The target is a bacterial Rrf2 family transcriptional regulator, with the sequence: MKLSTRGRYALRAMIDLAQNQYNNLQPISLRDISLRQDISLQYLEQLFNKLKKADLVKSTRGAGGGYLLAKEAERINAGNIIRAVEGPIVLVDCILAGKKINKDSPKRCKKIEDCTIRVLLEEVTQRINQTLDAVSLKDLCKIAQKIKEGQKDER

The starting design is a 63-residue minibinder: GDDDDDADLDDIEELFEFAYEVRQLAEDVRENGGDPESVKRVEKKLEDLESAMKRLQEFIDDN

Predicted complex (target, then binder):
């Protein structure tokens, strides 16, 4: 498991969407997010297709088009966003019951070290998901807003 | 500094970096039969991961 460019860009794009939606509740175009975040429009289209499929954003029709959050920012979390674009956040995908067994995965633990490591990695996986699920998009927006206000005060 | 305040995404990235390292170190333990030095490296990285999770939680609690 590793946070790819996909995960980083999805987080930045969702923060941008939420921040701009907070101001006036208007749909936000991917072109505007692309310009602000320096992410290609084509890449954002791929990300937002996945985010929409996960019910985190909804598209609007009309001139300009755009996106809105599908639910309140406090009900969207970092874990939701990352899983939508990266898939499951897991450290032990080759040992997970039934869903990810492949020919490279042992069907059962053959050594005591293998079983101990698997349990550890499952616990770590659980903790990571719980931590990410505790960080709401609203929290991320508050953090980004504080940074902007600190920069203005520094002037 | 102020770039460190953009660090809330950096804290999330750090969490993933540590988790990735935990996975890599744990796989080394599996391949090497669990030698004590390899296990110690896993344990140390778990402490780093726990610290990163705690920083995120404290930041949320402070806001």
């Amino acid at each position: 498991m590793k946070l790819s460019t996909r995960g980083r860009y999805a987080l930045r794009a969702m923060i941008d969407l939420a921040q701009n939606q907070y101001n006036n509740l208007q749909p936000i175009s991917l072109r505007d997010i692309s310009l602000r975040q320096d992410i290609s429009l084509q890449y954002l289209e791929q990300l937002f297709n996945k985010l929409k499929k996960a019910d985190l954003v909804k598209s609007t029709r009309g001139a300009g088009g755009g996106y809105l959050l599908a639910k309140e920012a406090e009900r969207i979390n970092a874990g939701n966003i990352i899983r939508a674009v990266e898939g499951p956040i897991v450290l032990v995908d080759c040992i997970l019951a039934g869903k990810k067994i492949n020919k490279d995965s042992p069907k059962r633990c053959k050594k005591i070290e293998d079983c101990t490591i698997r349990v550890l990695l499952e616990e770590v996986t659980q903790r990571i998901n719980q931590t990410l699920d505790a960080v709401s998009l609203k929290d991320l927006c508050k953090i980004a807003q504080k940074i902007k206000e600190g920069q203005k005060d520094e002037r | 500094g102020d770039d460190d305040d953009d660090a809330d995404l950096d804290d999330i990235e750090e969490l993933f970096e540590f988790a990735y390292e935990v996975r890599q170190l744990a796989e080394d333990v599996r391949e090497n039969g669990g030698d004590p030095e390899s296990v110690k490296r896993v344990e140390k990285k778990l402490e780093d991961l726990e610290s990163a999770m705690k920083r995120l939680q404290e930041f949320i609690d402070d806001n």

The binder lays two helices across a largely hydrophobic site. Its first helix meets the target's N-terminal residues, Ile82, Ile89, Leu91 and Leu132, with target Arg8 and Asp93 offering charged partners. Its second follows the target helix bearing Leu120, Arg127, Ile128 and Thr131, and ends near target Ile143. All structures here are computed, and every binding outcome is inferred from them rather than measured.

Mutations always refer to the binder. Each mutant is compared with the parent sequence, the best design up to that point.

## Mutant 1: positions 8 and 19

The mutant p.Asp8Glu + p.Ala19Ser is predicted to be a looser binder than the parent sequence. In the first helix, Asp8 rests against target Ile143, while Ala19 grazes target Met1, Leu91 and Ile128. A longer acid and a new hydroxyl may suit these nonpolar neighbors poorly, but the mutant has no reliable placement to confirm this.

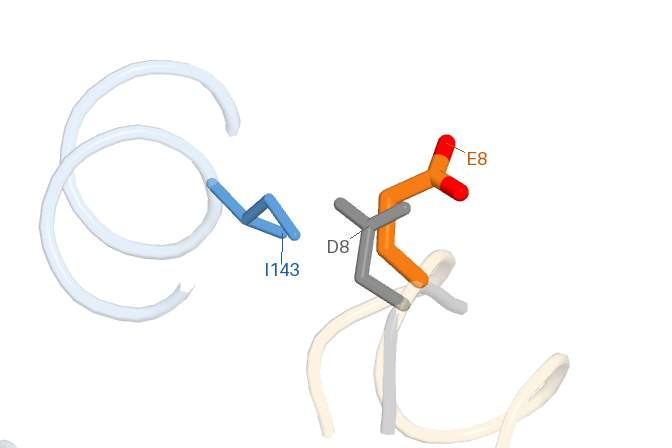
Close-up of p.Asp8Glu by target Ile143, with the old side chain gray, the new one orange and target residues blue. Each close-up shows one of several predicted models, with close polar atoms joined by dashes; the text counts only contacts that most of the models share.

## Mutant 2: positions 49 and 50

After p.Leu49Tyr + p.Glu50Trp, the binder is expected to hold the target more loosely. In the second helix, Leu49 lies against target Ile128 and Glu50 forms a salt bridge with target Arg127. Two large rings remove that charge pair and may crowd the helices, though the new arrangement is uncertain.

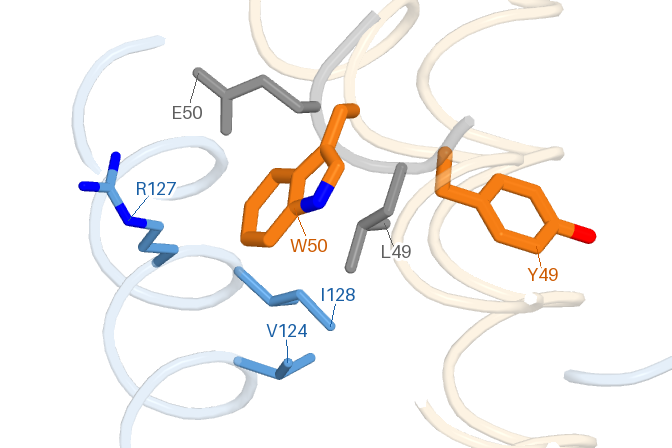
Close-up of p.Leu49Tyr + p.Glu50Trp with target Val124, Arg127 and Ile128.

## Mutant 3: positions 13 and 22

For p.Glu13Val + p.Val22Glu, predicted binding is lower. Glu13 pairs with target Arg8, and Val22 just reaches target Leu121. No dependable complex emerges, plausibly because the first helix gives up a charge beside an arginine and acquires one beside a leucine.

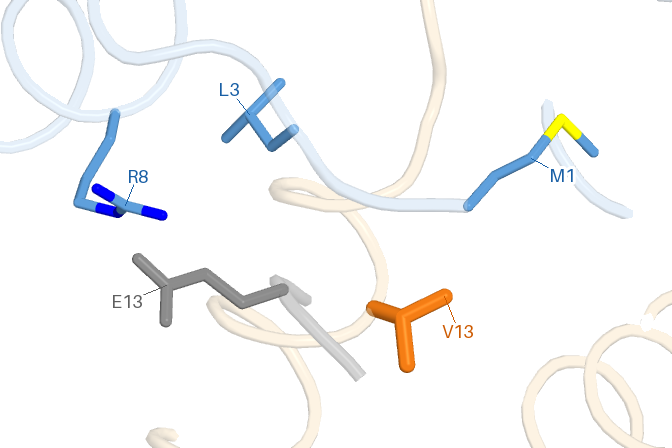
Close-up of p.Glu13Val with target Met1, Leu3 and Arg8.

## Mutant 4: positions 26 and 50

In the model, p.Ala26Lys + p.Glu50Met disfavors binding and leaves the docking unresolved. The methyl group of Ala26 touches target Leu121, where a long, charged lysine may not fit. Methionine at position 50 also cannot keep the salt bridge to target Arg127.

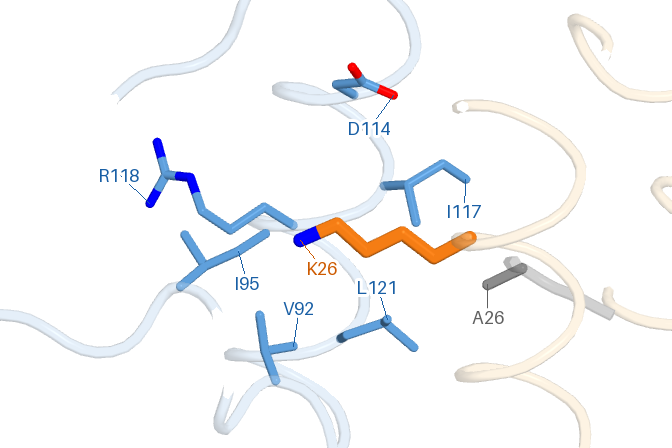
Close-up of p.Ala26Lys, laid onto the parent's pose, with target Asp114, Ile117, Arg118 and Leu121.

## Mutant 5: positions 26 and 57

The pair p.Ala26Glu + p.Gln57Glu is predicted to make the binder bind worse, with no settled position on the target. Gln57, in the second helix, only brushes target Ala134. Mutants with either charge at position 26 have now lost ground, suggesting that bulk or charge is unwelcome beside target Leu121, although each carries a second mutation.

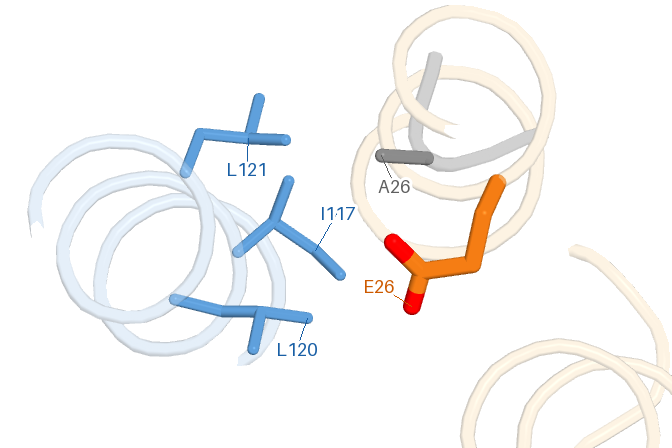
Close-up of p.Ala26Glu, laid onto the parent's pose, with target Ile117, Leu120 and Leu121.

## Mutant 6: positions 56 and 59

With p.Leu56Ser + p.Phe59Ser, the modelled result is a looser binder. Leu56 covers target Thr131 and Phe59 covers target Ile143. Two small, polar serines probably leave the end of the second helix too little to pack with, and the mutant finds no clear seat.

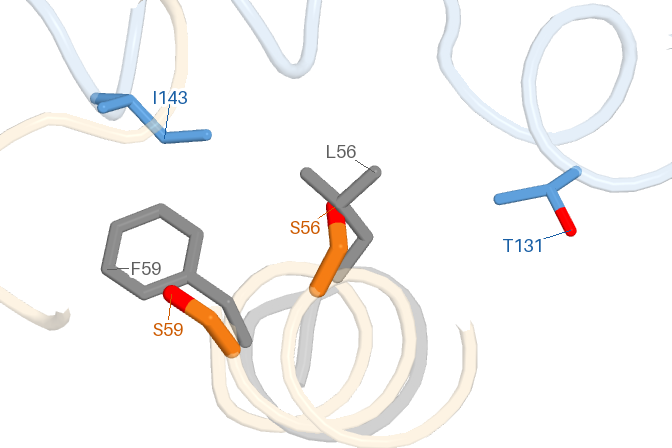
Close-up of p.Leu56Ser + p.Phe59Ser with target Thr131 and Ile143.

## Mutant 7: positions 23 and 46

After p.Arg23Glu + p.Leu46Phe, the predicted hold on the target weakens. Arg23 lies along target Leu91, hydrogen-bonds to its backbone and pairs with target Asp93. Glutamate cannot donate that bond and would repel the aspartate, while phenylalanine may be too bulky where Leu46 meets target Leu120. The mutant's geometry is too uncertain to separate these effects.

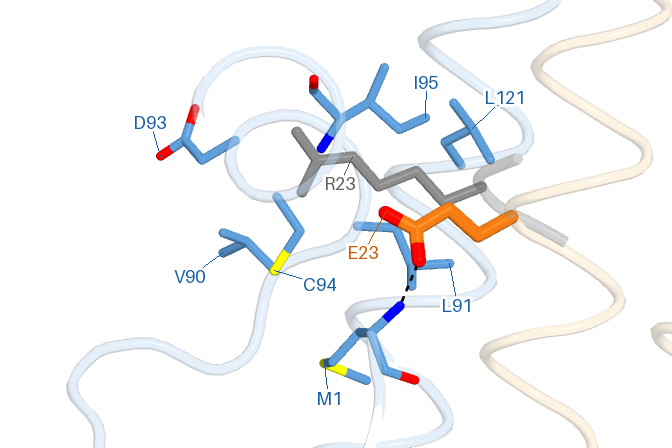
Close-up of p.Arg23Glu with target Val90, Leu91, Asp93 and Leu121.

## Mutant 8: positions 29 and 30

For p.Val29Ile + p.Arg30Lys, computed binding is lower. At the end of the first helix, both original residues touch target Ile117, and Arg30 also meets target Asp114. The mutations are conservative, and the contacts do not explain why the mutant lacks a credible docking.

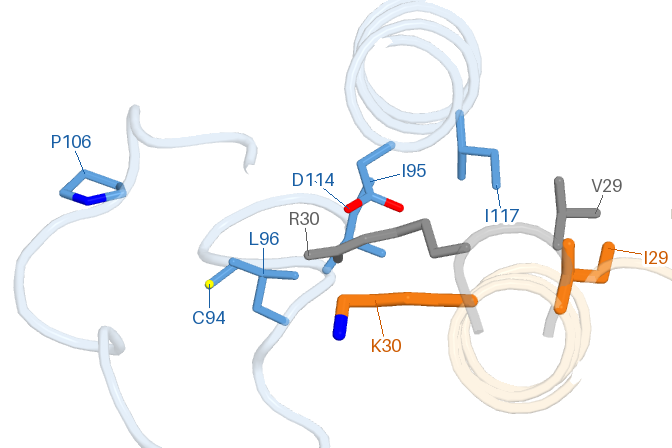
Close-up of p.Val29Ile + p.Arg30Lys with target Ile95, Asp114 and Ile117.

## Mutant 9: positions 12 and 30

The combination p.Ile12Val + p.Arg30Gly is predicted to disfavor binding. Valine shortens the side chain that meets target Leu132, and glycine removes the one reaching target Asp114 and Ile117. Thinner packing at both ends of the first helix is a possible cause, though no trustworthy complex shows it.

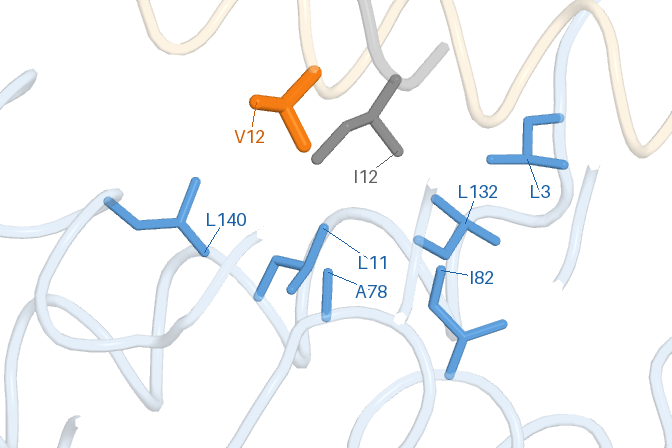
Close-up of p.Ile12Val with target Leu3, Leu11, Ile82 and Leu132.

## Mutant 10: positions 34 and 56

Introducing p.Gly34Lys + p.Leu56Lys makes the binder bind worse in the model, and its placement becomes doubtful. Gly34 sits in the connecting loop without a lasting target contact, whereas Leu56 leans on target Thr131. As with serine, a polar replacement for this leucine may cost packing, although losing the loop glycine could also strain the fold.

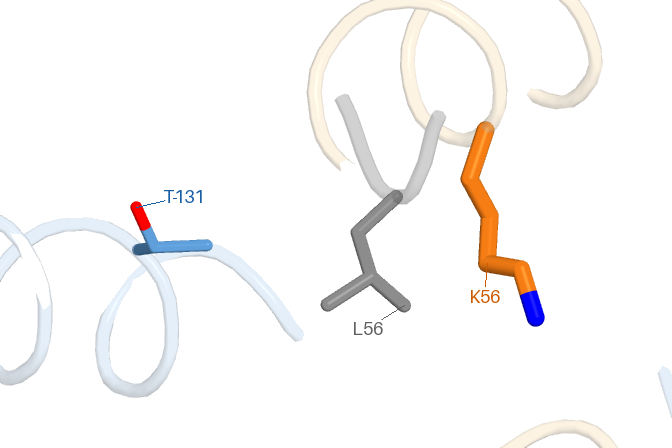
Close-up of p.Leu56Lys, laid onto the parent's pose, with target Thr131.

## Mutant 11: positions 8 and 26

The mutant p.Asp8Val + p.Ala26Gly is predicted to be a tighter binder and becomes the parent sequence. Val8 keeps the contact with target Ile143 and adds target Leu140, a sensible hydrophobic match where aspartate and glutamate bring charge. Gly26 only skims target Ile117 and Leu121, perhaps letting the helix settle closer.

Elsewhere, binder Asp10 gains a salt bridge with target Arg8 and binder Met53 reaches target Ile128, while binder Glu13 stops packing against that arginine. Either mutation could drive the gain.

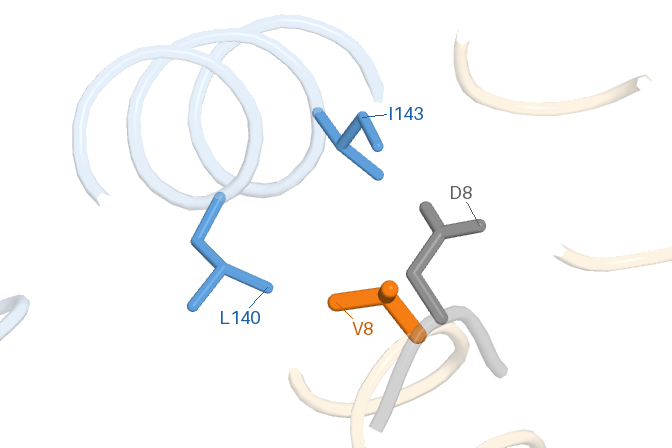
Close-up of p.Asp8Val with target Leu140 and Ile143.

## Mutant 12: positions 12 and 60

After p.Ile12Met + p.Ile60Val, the binder is expected to hold on more loosely. Ile12 touches target Leu11 in this parent, whereas Met12 reaches target Ala78. Val60 retains target Ala134 and Val135, and binder Asp6 picks up target Ile143. The contacts give no clear cause, though flexible methionine or smaller valine may fit less snugly than isoleucine.

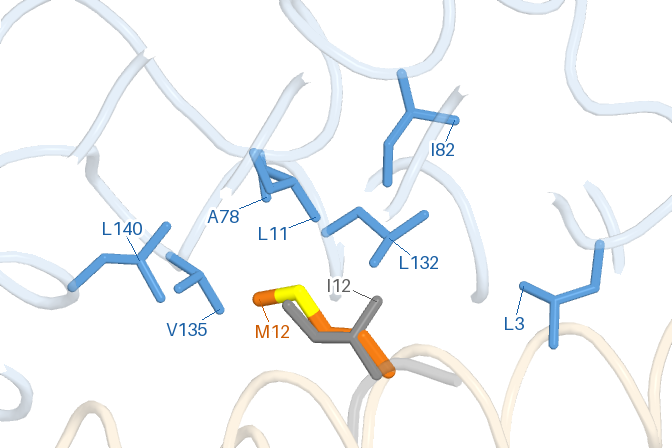
Close-up of p.Ile12Met with target Leu11, Ala78, Ile82 and Leu132.

## Mutant 13: positions 49 and 53

For p.Leu49Tyr + p.Met53Glu, predicted binding is much lower, and no convincing complex forms. Leu49 and Met53 share target Ile128, with Met53 also spanning target Arg127 and Thr131. A bulky ring and a charge probably disrupt this hydrophobic middle of the second helix.

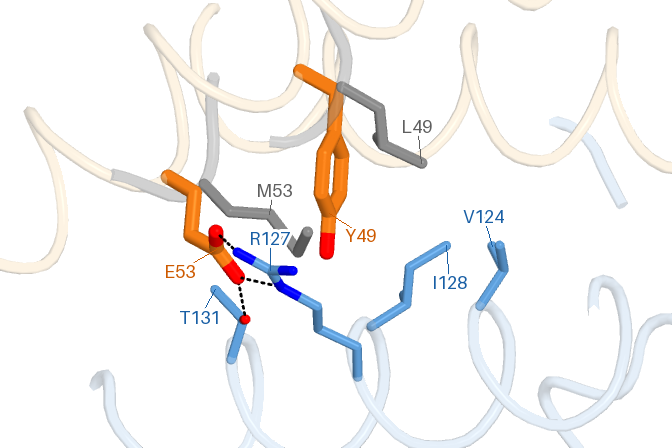
Close-up of p.Leu49Tyr + p.Met53Glu with target Val124, Arg127, Ile128 and Thr131.

## Mutant 14: positions 19 and 20

Together, p.Ala19Gly + p.Tyr20Glu favor binding in the model, and both are carried forward. Tyr20 lies on target Met1 and Lys2, whereas Glu20 hydrogen-bonds to the backbone of that methionine. Gly19 stays in light contact with target Leu91 and Ile128.

Binder Leu9, Leu15 and Arg23 gain packing on target Arg8, Thr131 and Leu121, respectively. Smaller side chains may let the first helix seat more fully, but the two contributions cannot be separated.

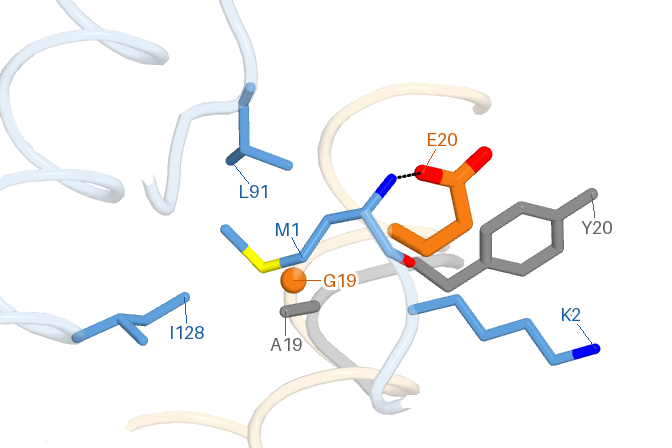
Close-up of p.Ala19Gly + p.Tyr20Glu with target Met1, Lys2, Leu91 and Ile128.

## Mutant 15: positions 6 and 53

The pair p.Asp6Tyr + p.Met53Glu is predicted to make binding far worse. In the N-terminal loop, Tyr6 trades the salt bridge with target Arg8 for packing on target Arg12, Ile15 and Gln37, and a hydrogen bond to that glutamine. Glu53 pairs with target Arg127 but loses target Ile128.

Binder Leu9 and Asp10 also let go of target Arg8, and binder Arg23 leaves target Leu121. The new contacts, including some for binder Val42 and Leu46, apparently cannot repay these losses.

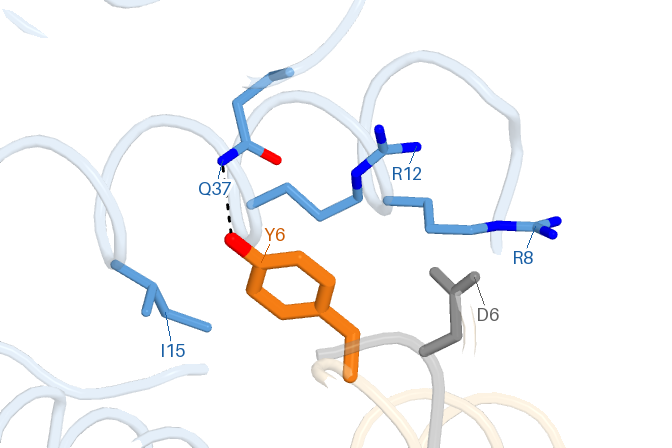
Close-up of p.Asp6Tyr with target Arg8, Arg12, Ile15 and Gln37.

## Mutant 16: positions 4 and 6

With p.Asp4Glu + p.Asp6Lys, the computed result is a looser binder. Like Asp4, Glu4 only grazes target Ile147. Lys6 gives up the salt bridge to target Arg8 and finds no stable partner, as might be expected of a positive charge near arginine. Binder Val8, Leu9 and Glu13 also lose packing, suggesting that this whole end loosens.

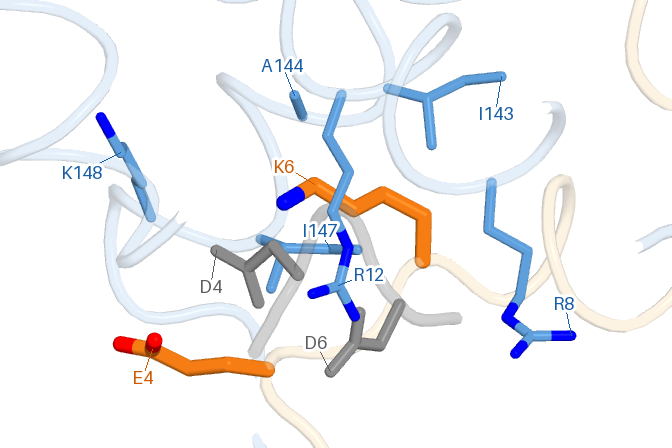
Close-up of p.Asp4Glu + p.Asp6Lys with target Arg8, Arg12, Ile147 and Lys148.

## Mutant 17: positions 4 and 53

After p.Asp4His + p.Met53Glu, the predicted grip is far looser and the binder's position is unresolved. Asp4 has only marginal contact with target Ile147 and Lys148, while Met53 spans target Arg127, Ile128 and Thr131. Every mutant with Glu53 falls sharply, so losing the methionine is the likely cause, although that mutation is never tested alone.

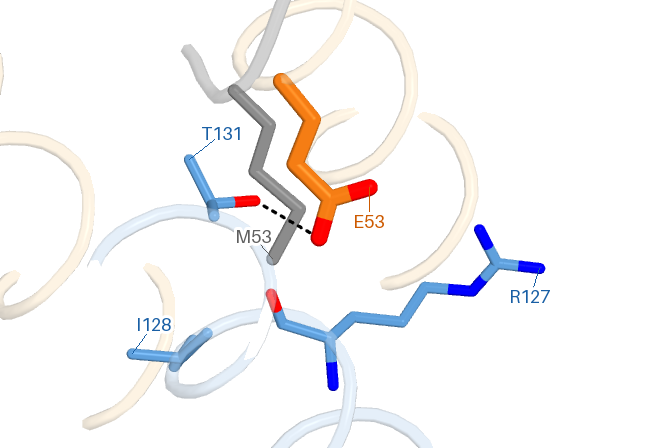
Close-up of p.Met53Glu with target Arg127, Ile128 and Thr131.

## Mutant 18: positions 15 and 46

For p.Leu15Val + p.Leu46Val, predicted binding is higher, and this becomes the parent sequence. Val15 gives up the leucine's packing on target Thr131 and Leu132 and only brushes target Met1 and Ile128. Position 46 moves from target Leu120 to Val124.

Binder Val42 gains target Ile117, but binder Arg30 loses that residue and its salt bridge with target Asp114. Binder Arg23 leaves target Leu121, and binder Glu27 approaches the like-charged target Asp93. These mixed changes do not explain the gain, though shorter side chains may allow a closer fit.

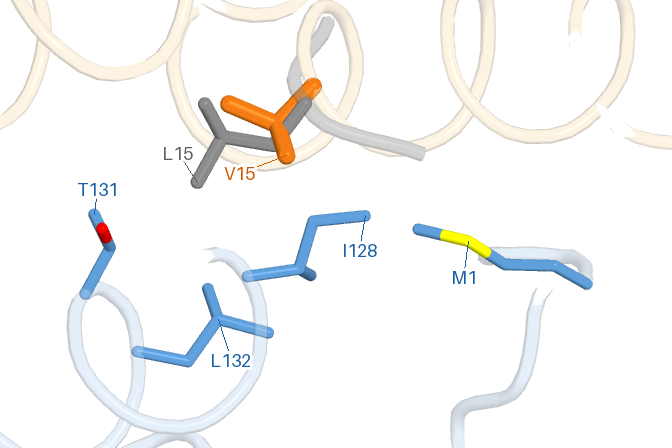
Close-up of p.Leu15Val with target Met1, Ile128, Thr131 and Leu132.

## Mutant 19: positions 13 and 43

In the model, p.Glu13Ser + p.Glu43Asn has an essentially neutral influence on binding, so the parent sequence stays. Ser13 keeps target Leu3 but loses the salt bridge with target Arg8, and Asn43 drops a faint contact with target Leu120. Binder Asp6 and Asp10 may suffice for the arginine, and new packing by binder Ile12, Val15 and Arg30 may offset the losses.

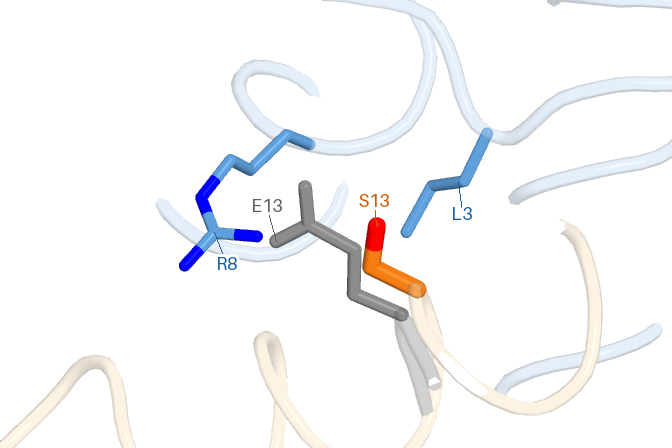
Close-up of p.Glu13Ser with target Leu3 and Arg8.

## The resulting design

The best design overall is mutant 18: GDDDDDAVLDDIEEVFEFGEEVRQLGEDVRENGGDPESVKRVEKKVEDLESAMKRLQEFIDDN

It carries p.Asp8Val + p.Leu15Val + p.Ala19Gly + p.Tyr20Glu + p.Ala26Gly + p.Leu46Val. It is predicted to bind far better than the starting design, and its interface is modelled with confidence.

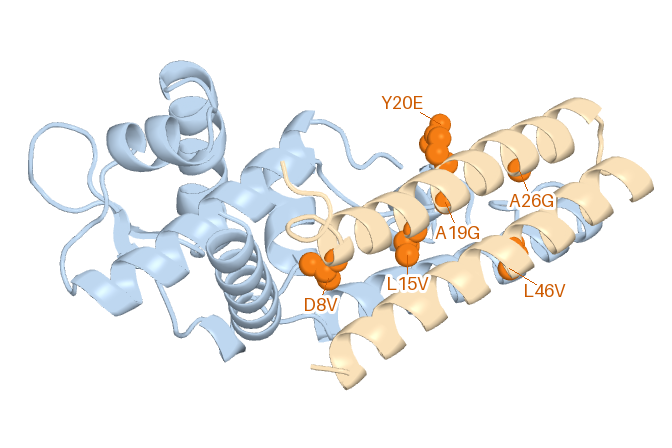
The final complex, with the target pale blue, the binder pale orange and side chains that differ from the start as orange spheres.

## What the target wants

The predictions favor a hydrophobic face on both binder helices. On the first, Phe16 is the unmutated anchor among the target's N-terminal residues, Ile82, Ile89 and Leu132, with binder Ile12 alongside and binder Val8 against target Leu140 and Ile143. On the second, Val46, Leu49 and Met53 cover target Val124, Ile128 and Thr131, while binder Phe59 and Ile60 hold target Ile143 and Val135.

Around this core, the favored design sets acids at binder positions 6, 10 and 13 against target Arg8, though the last appears dispensable. Binder Glu50 pairs with target Arg127, binder Glu20 bonds to the backbone of target Met1, and binder Arg23 lies along target Leu91.

Because mutations come in pairs, preferences at single positions remain inferences. The predictions lean toward small residues, with glycine at binder positions 19 and 26 and valine at 15 and 46. They argue against charge at 26, tyrosine at 49, polar residues at 56 and losing the acid at 6. Most strongly, they disfavor replacing Met53 with glutamate, even when it gains a salt bridge.